# A Nanobody against Alkyl Hydroperoxide Reductase: Side Chains at the Interface

The most distinctive feature of this site is a leucine on a helix of the target, alkyl hydroperoxide reductase from *Ideonella*, where three tyrosines of the starting nanobody converged. Every structure and every effect on binding described here was computed with a structure prediction model; nothing was measured. To "rank" better or worse therefore means in predicted binding only.

Target: MPQSFTSFAKAMPTFFRASSETLLSRRVWAQACAAWACGTASLQPSWAAASAPPSHMVWPQRLELLDMPPMGAQSFQTMPTVLVFFSIACPYCRRHNQRLNKLALQNSGRLRVLGAASDTDTGALRHYRDSQGLAFPIAAGAHALREQVTPRRVIPFTAVIARDGKFNERIPGEMTEEDILGLARWASTGDQQ

Starting nanobody: QVQLVESGGGLVQAGGSLRLSCAASGYTDDISYMGWYRQAPGKERELVAGIGTPYGITYYADSVKGRFTISRDNAKNTVYLQMNSLKPEDTAVYYCAAQLRKNPGQFYWGQGTQVTVSS

Predicted complex (target, then binder):
């Protein structure tokens, strides 16, 4: 057993230089940190694949929304979307949602804010929406949307999604008002508008 | 369909006051938000103040906080913008906007009313 020692460091080429030669042979991955008998195709490192979220959102064909007609996937092509994951019980989400509401009200027609609530009780969500004066659409029980966005469980969580589905931002945690209003830079191509 | 009619614009000296009114008519039962937006020449339209229903949560641009007050007459589907301590920078066309709960992100707009603040 040659010096397995020392060597752990050796497996970290600055770049995948080694990969240029070895992605397949080194195998190596699945749990690449080590020359696992990780071998074989099954050793596509699951951690690497699982930690690389998709570059584009695939919107559902039908997204049910609180007290309004559902949205179809094509509706999201009309403007960029700021998607926020929250719950009623989250105290940090309340202030964050107020800041997003201001963003939505300032950018009507150029940038959509969409709330993805983990809560399934639509009566409670309706009361929350109305008591907070939220003017953006809310999807109840929207856990499935989160699977494309982040493996992290933190809320609030904000994603900015272009008209073609590209993820432009993935932002964990409560954002300041300045940072939220700054998301207007992603509003439609507005270029000269 | 909702129609909005603004009134109360005009010319006023700096430091003066104006009160704008916006009356909504048509399918008003589903209005979830009404607000005032302004557009000066060469600038984009910006939020001035807004008020949501049913709880009357208000929103203000930082530039008008403490000087402007939005209010709503529930019985008349009318919102008001009391503008105090007016500055030349407040000169713009002021537009009323409304949003229906069933059409979030879509605003109905009034024709606008000119406010001019002379120094």
């Amino acid at each position: 057993m040659p010096q397995s020692f020392t060597s752990f460091a050796k497996a970290m080429p600055t770049f995948f230089r080694a990969s240029s030669e070895t992605l397949l042979s080194r195998r190596v991955w699945a749990q690449a940190c080590a020359a696992w008998a990780c071998g074989t195709a099954s050793l596509q490192p699951s951690w690497a694949a699982a930690s690389a979220p998709p570059s584009h959102m695939v919107w559902p064909q039908r997204l049910e929304l609180l007290d309004m007609p559902p949205m179809g996937a094509q509706s999201f092509q009309t403007m960029p979307t700021v998607l926020v994951f929250f719950s009623i019980a989250c105290p940090y989400c309340r202030r964050h949602n107020q800041r997003l509401n201001k963003l939505a009200l300032q950018n009507s027609g150029r940038l959509r804010v969409l709330g993805a609530a983990s809560d399934t009780d639509t009566g409670a969500l309706r009361h929350y929406r109305d008591s907070q004066g939220l003017a953006f659409p809310i999807a109840a029980g929207a856990h499935a949307l989160r699977e494309q966005v982040t493996p992290r469980r933190v809320i609030p969580f904000t994603a900015v999604i272009a008209r073609d589905g590209k993820f432009n931002e993935r932002i964990p945690g409560e954002m300041t008002e300045e940072d939220i209003l700054g998301l207007a830079r992603w509003a439609s191509t507005g270029d000269q508008q | 369909q909702v129609q909005l009619v603004e009134s109360g614009g005009g010319l006023v000296q700096a430091g003066g006051s104006l009160r704008l009114s916006c009356a909504a008519s048509g399918y008003t039962d589903d209005i979830s938000y009404m607000g005032w937006y302004r557009q000066a020449p060469g600038k984009e339209r910006e939020l001035v103040a807004g008020i949501g229903t049913p709880y009357g949560i208000t929103y203000y641009a930082d530039s008008v906080k403490g000087r402007f007050t939005i209010s709503r007459d529930n019985a008349k589907n009318t919102v008001y913008l009391q503008m105090n301590s007016l500055k030349p920078e407040d000169t713009a066309v002021y537009y009323c906007a409304a949003q229906l709960r069933k059409n979030p992100g879509q605003f109905y707009w009034g024709q606008g009313t000119q406010v001019t603040v002379s120094s």

Residues are numbered sequentially along each chain shown, not by an antibody scheme. The central leucine is the target's Leu105. In the starting design, the binder's Tyr33 and Tyr59 packed on it, and the side chain of Tyr37 hydrogen-bonded to its backbone. To one side lay the target's charged pair Arg129 and Asp130, met by the binder's Arg101 and Tyr55. To the other lay a greasy patch containing Met68 and Pro137, covered by the binder's Pro104. Each mutant below was built on the best design so far.

1. The first mutant carried the substitutions Y33V (CDR1), I57L and Y59F (both CDR2). It ranked worse, so the starting design was kept. Tyr33 had packed on the target's Leu105, and Ile57 on Gln132. Tyr59 had packed on Leu105 while hydrogen-bonding to Asn101 and to the backbone of Gly133. The model gave no reliable pose for the mutant, so its new contacts cannot be read. Phe59 cannot make the hydrogen bonds of a tyrosine hydroxyl, which may have contributed, but the three substitutions were not separated.

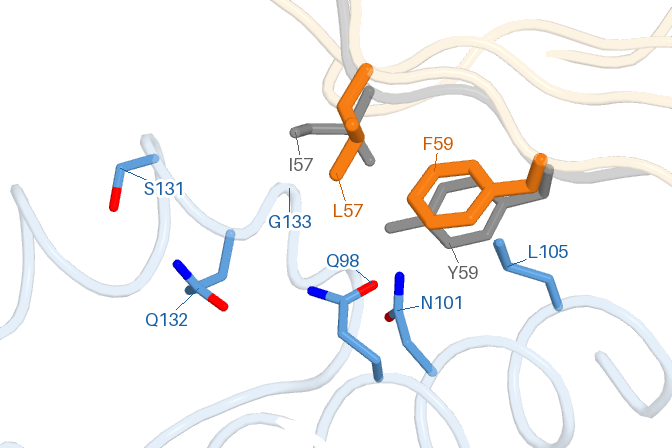
Y59F and I57L laid onto the earlier design's pose, with the target's Asn101, Leu105, Gln132 and Gly133; old side chains are gray, new ones orange and target residues blue. Dashes in these pictures mark polar contacts in a single prediction; the discussion ignores those that don't recur across predictions.

2. The next mutant had one substitution, R101Y, in CDR3. It ranked far worse, and the starting design stayed in place. Arg101 had packed on the target's Arg129, despite the like charge, and formed a salt bridge with Asp130. Tyrosine has no positive charge to offer that aspartate, a likely reason for the loss, although the predicted pose was too uncertain to show what replaced the old contacts.

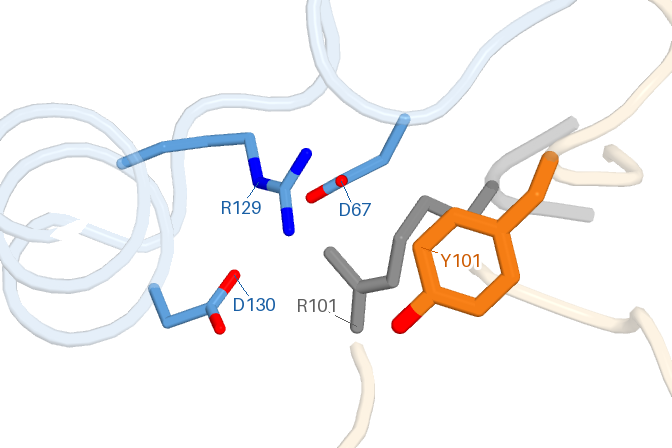
R101Y beside the target's Asp67, Arg129 and Asp130.

3. F107Y, also in CDR3, was tested alone. This mutant ranked worse and was not carried forward. Phe107 had packed on the target's Ser108. Tyrosine keeps the aromatic ring and adds a hydroxyl, so the added polarity may be unwelcome here; without a dependable pose, this remains a guess.

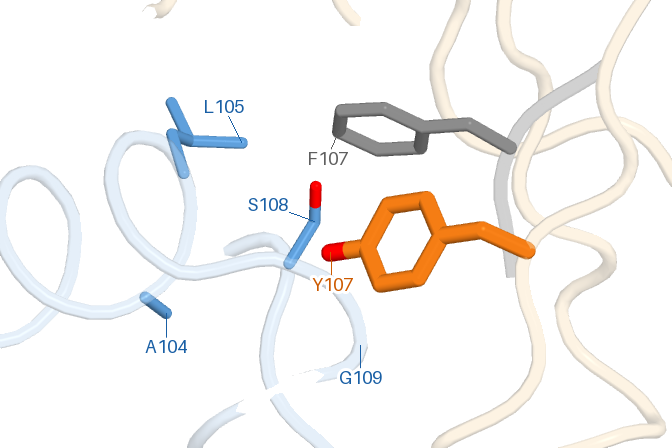
F107Y near the target's Leu105, Ser108 and Gly109.

4. Three substitutions came together in this mutant: Y55H in CDR2, with K102W and Q106T in CDR3. The result ranked worse, leaving the starting design as the best. Tyr55 had packed on the target's Asp130 and Ser131. The binder's Lys102 had only grazed Asp67, Met68 and Pro69, and its Gln106 had lightly touched Ser108. No trustworthy pose emerged, and nothing shows which substitution did the harm.

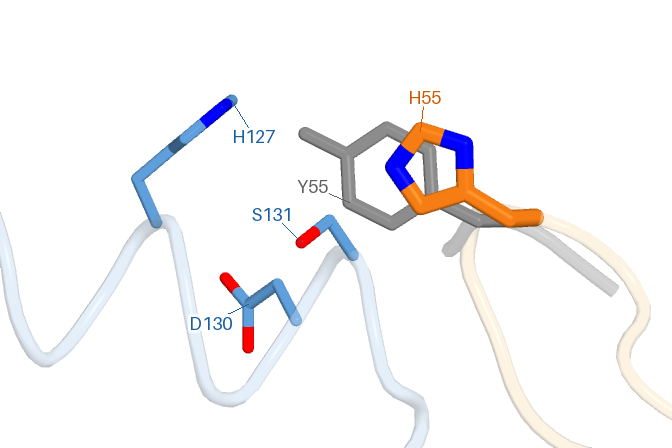
Y55H with the target's His127, Asp130 and Ser131.

5. P104L changed a single CDR3 residue. The mutant ranked far better and became the best design so far, so Leu104 was carried forward. Pro104 had packed on the target's Met68 and Pro137; Leu104 packed on both and also on Ala135 and Phe136. A larger, flexible hydrophobic side chain probably covers this greasy patch more fully. Elsewhere, the binder's Glu44 gained a salt bridge with the target's Arg110.

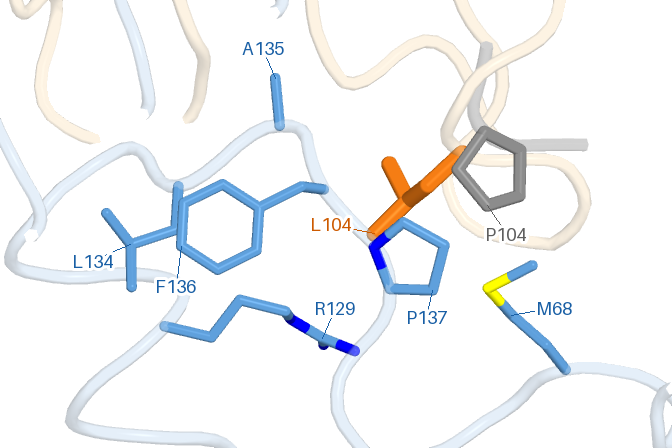
P104L against the target's Met68, Ala135, Phe136 and Pro137.

6. This mutant combined Y55K, K102L and G105S. It ranked far worse, and the Leu104 design was retained. Lys55 hardly touched the target's Asp130, on which Tyr55 had packed. Leu102 packed on Pro69, and Ser105 gained hydrogen bonds, through its backbone to Ser108 and Gly109 and also to Arg112. These added contacts do not explain so large a drop, and the three substitutions cannot be told apart.

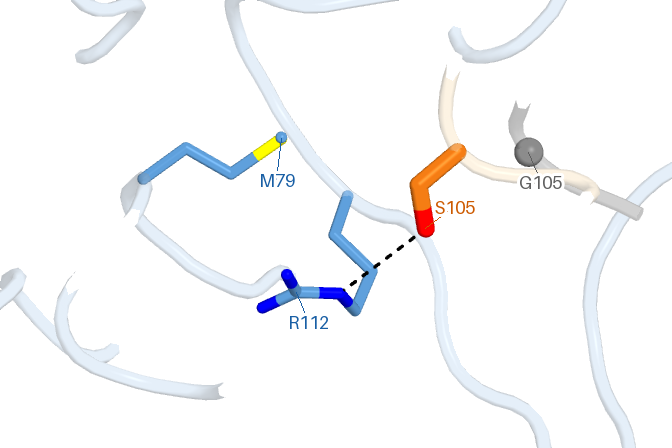
G105S with the target's Met79 and Arg112.

7. K102R was made alone in CDR3. It ranked about the same, so the best design did not change. Both the old lysine and the new arginine lightly touched the target's Asp67, Met68 and Pro69. The positive charge was preserved beside Asp67, which fits the absence of any clear effect.

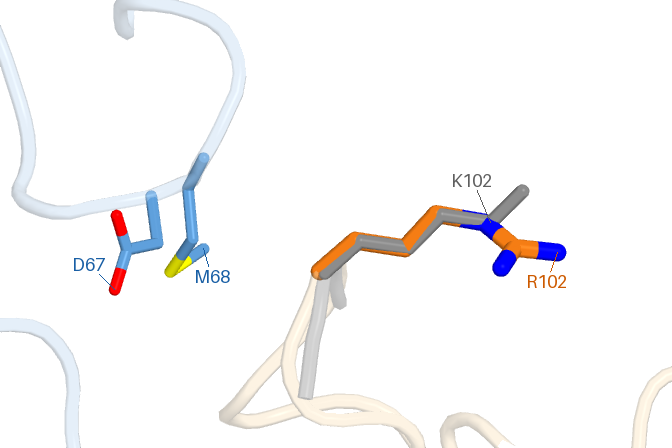
K102R near the target's Asp67 and Met68.

8. R101T returned to the CDR3 arginine. The mutant ranked worse and was set aside. Arg101 had packed on the target's Arg129 and paired with Asp130; Thr101 only skimmed Asp67, Met68 and Arg129. Threonine is shorter and uncharged, so it cannot replace the salt bridge, the probable cost here.

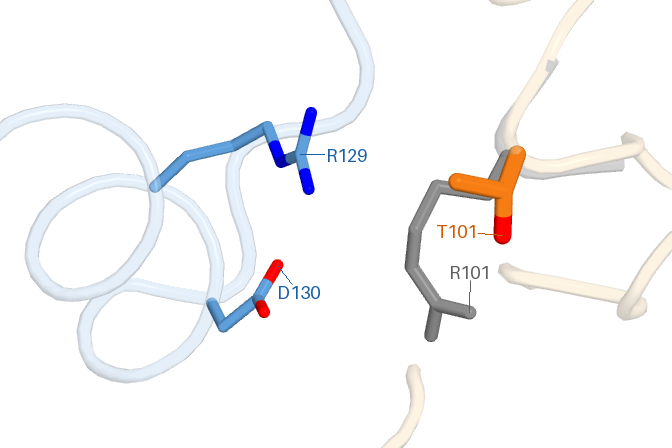
R101T beside the target's Arg129 and Asp130.

9. Y33F, Y55S and K102R were introduced together. This mutant ranked better, and all three substitutions were carried forward. Phe33 still packed on the target's Leu105, and Arg102 kept its light contacts. Ser55 merely brushed Asp130, Ser131 and Gly133, where Tyr55 had packed on the first two. The binder's Tyr59 gained packing on Asn101 but lost its hydrogen bond to the backbone of Gly133. Since K102R alone had made no clear difference in this same background, the gain probably came from Y33F, Y55S or the combination.

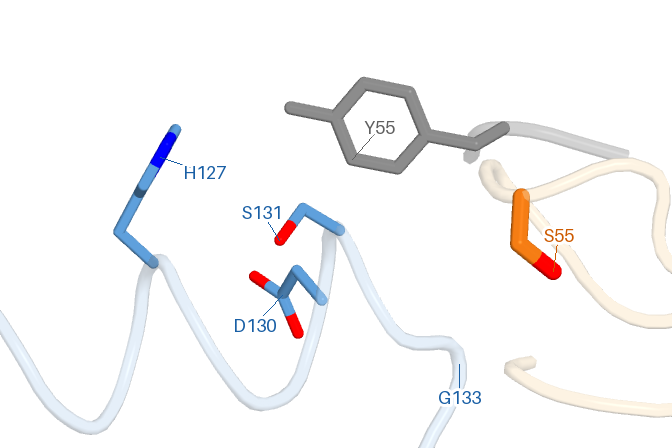
Y55S with the target's His127, Asp130, Ser131 and Gly133.

10. F107L was the only substitution in this mutant. It ranked better, and Leu107 joined the best design so far. Phe107 had by now packed on the target's Leu105 and Ser108, whereas Leu107 packed on Ser108 alone. The binder's Gln99 gained packing on Ala135. A smaller, non-aromatic hydrophobic side chain may suit this spot better, even with fewer direct contacts.

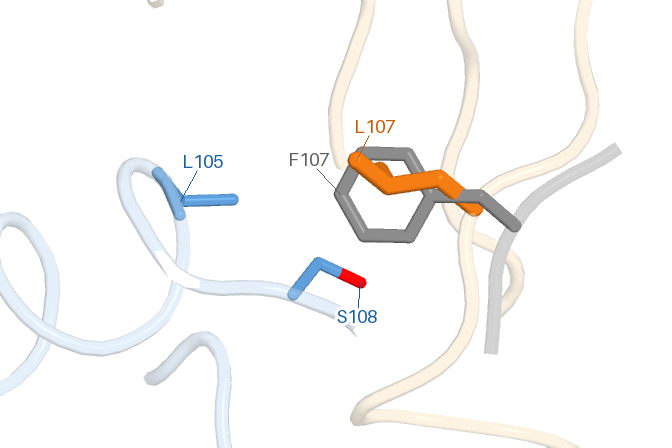
F107L against the target's Leu105 and Ser108.

11. The substitutions S55N, R102F and L104G were combined. The outcome ranked far worse, and the best design stood. Leu104 had packed on the target's Met68, Ala135, Phe136 and Pro137; glycine has no side chain with which to cover them. That loss is a plausible contributor, but Ser55 and Arg102 changed too, and the model offered no convincing pose.

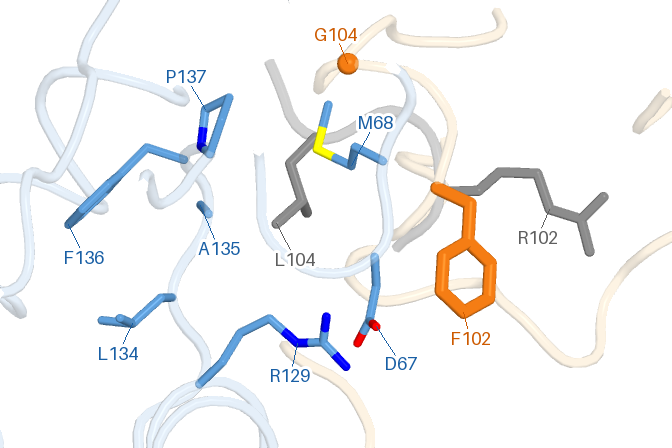
L104G and R102F laid onto the earlier design's pose, with the target's Asp67, Met68, Ala135, Phe136 and Pro137.

12. Y59K, R102E and L107G formed the next set. This mutant ranked far worse and was not kept. Tyr59 had hydrogen-bonded to the target's Asn101 and packed on Asn101, Lys102 and Leu105. Arg102 had lain near Asp67, and Leu107 had packed on Ser108. Lys59 would bring a positive charge towards the target's own Lys102, which may have hurt, but the pose was unreliable and the effects were not separated.

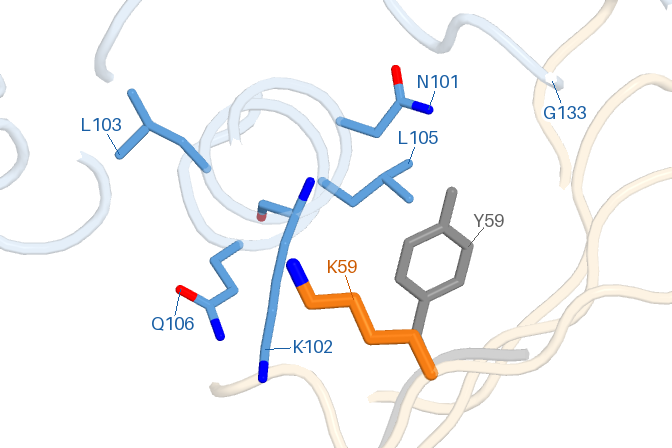
Y59K laid onto the earlier design's pose, with the target's Asn101, Lys102, Leu105 and Gly133.

13. L107Y placed a tyrosine at the CDR3 position now held by leucine. It ranked worse, so Leu107 remained. Tyr107 packed on the target's Ser108 and also on Leu105, and the binder's Leu47 gained packing on Leu105. Meanwhile, the binder's Tyr59 lost its packing on Asn101 and Lys102. The bulkier, more polar side chain may have disturbed its neighbors.

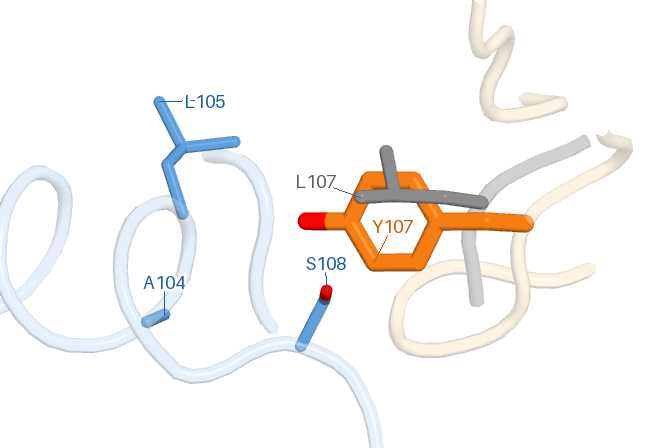
L107Y near the target's Ala104, Leu105 and Ser108.

14. Q106Y was made alone in CDR3. The mutant ranked about the same, and the best design was unchanged. Glutamine and tyrosine each made only slight contact with the target's Ser108, so this position appears to contribute little.

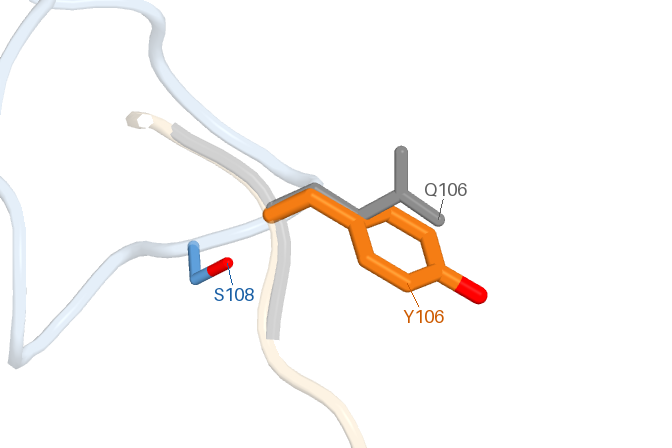
Q106Y beside the target's Ser108.

15. F33Y restored the original CDR1 tyrosine. It ranked about the same, and Phe33 was retained. Either residue packed on the target's Leu105, and the tyrosine hydroxyl gained no listed partner. The aromatic ring probably matters more than the hydroxyl.

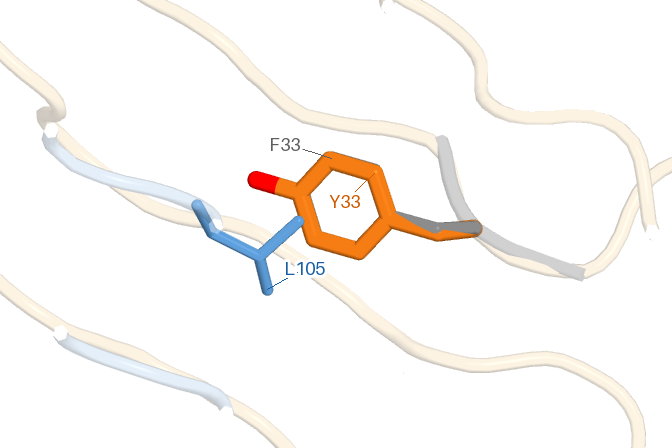
F33Y packed near the target's Leu105.

16. R102D reversed the charge at one CDR3 position. This mutant ranked far worse and was dropped. Arg102 had made light contacts with the target's Asp67, Met68 and Pro69. An aspartate there would probably be repelled by Asp67, though no firm pose was predicted.

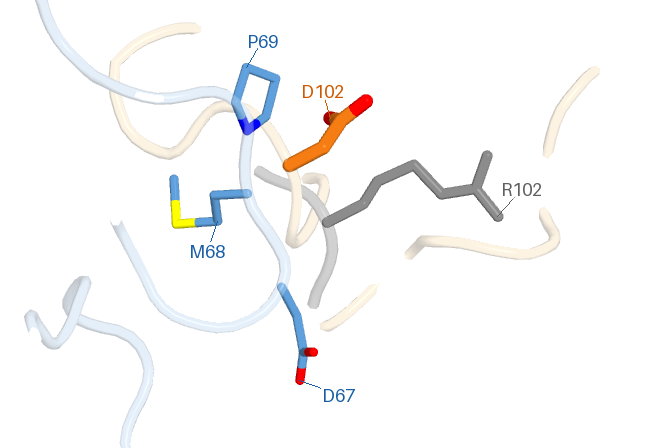
R102D near the target's Asp67, Met68 and Pro69.

17. P54L altered CDR2 by itself. The result ranked about the same, so Pro54 stayed. Proline had just touched the target's Asp130, while Leu54 packed on it. A hydrophobic side chain probably gains little from a charged aspartate.

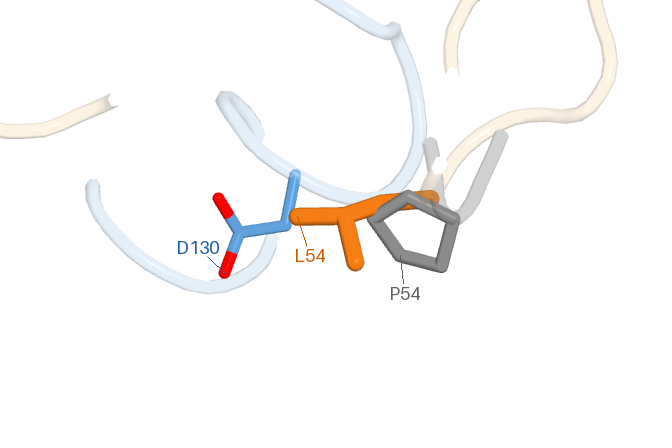
P54L beside the target's Asp130.

18. Y59M, R101D and G105M were made together. The mutant ranked far worse, and the best design was again unchanged. Met59 kept its packing on the target's Leu105 but lost the hydrogen bond to Asn101. Asp101 gave up the packing on Arg129 and lay lightly against Asp67 and Met68. Met105 packed on Arg112 and Pro137 but lost its backbone hydrogen bond to Ser108. Placing an acid near Asp67 may have been costly, but the three effects cannot be divided.

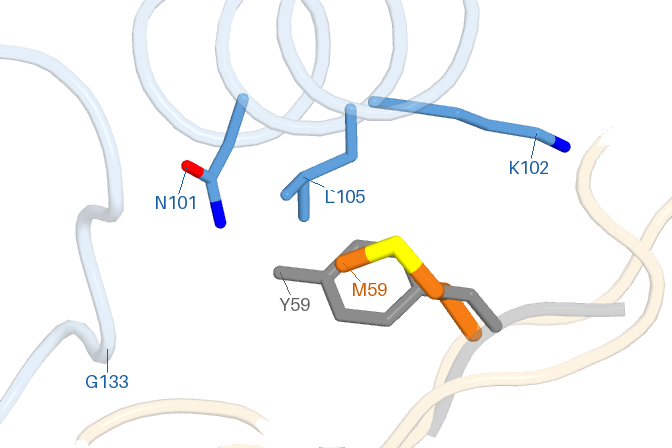
Y59M with the target's Asn101, Lys102, Leu105 and Gly133.

The best design overall was the F107L mutant, which carried Y33F, Y55S, K102R, P104L and F107L relative to the start and ranked far better than it in predicted binding.

Final nanobody: QVQLVESGGGLVQAGGSLRLSCAASGYTDDISFMGWYRQAPGKERELVAGIGTPSGITYYADSVKGRFTISRDNAKNTVYLQMNSLKPEDTAVYYCAAQLRRNLGQLYWGQGTQVTVSS

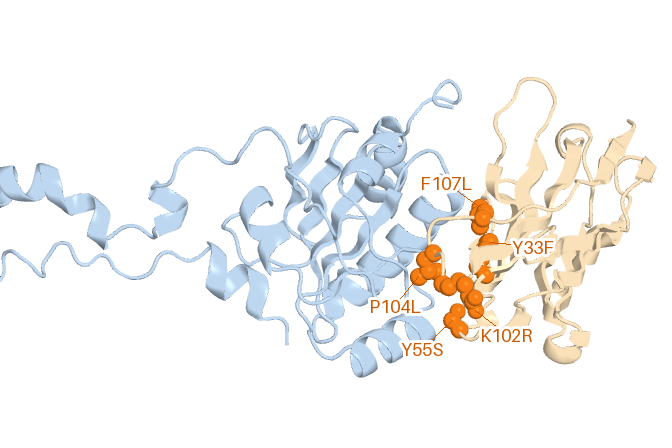
The whole final complex, with the target in pale blue, the binder in pale orange and the side chains that differ from the start as orange spheres.

**What this target wants from a binder**

The predictions favor a hydrophobic side chain at binder position 104 to cover the target's Met68, Ala135, Phe136 and Pro137; leucine clearly surpassed proline there. At position 107 they favor leucine over phenylalanine, and either over tyrosine. An aromatic residue at position 33 suits Leu105, with or without a hydroxyl.

Arginine is favored at position 101, beside Arg129 and Asp130: tyrosine and threonine each ranked worse alone. At position 102, lysine and arginine were interchangeable, while aspartate was strongly disfavored near the target's Asp67.

Other lessons are less certain. Tyr59 is worth keeping for its contacts with Asn101 and Leu105, and Gly105 for its backbone hydrogen bond to Ser108, but both were changed only alongside other residues. Serine at position 55 was accepted in a better-ranked combination, so a large side chain there seems unnecessary. Positions 54 and 106 tolerated the single changes tried. Above all, the predictions advise against acids facing Asp67, and they show that added contacts alone do not ensure a better rank.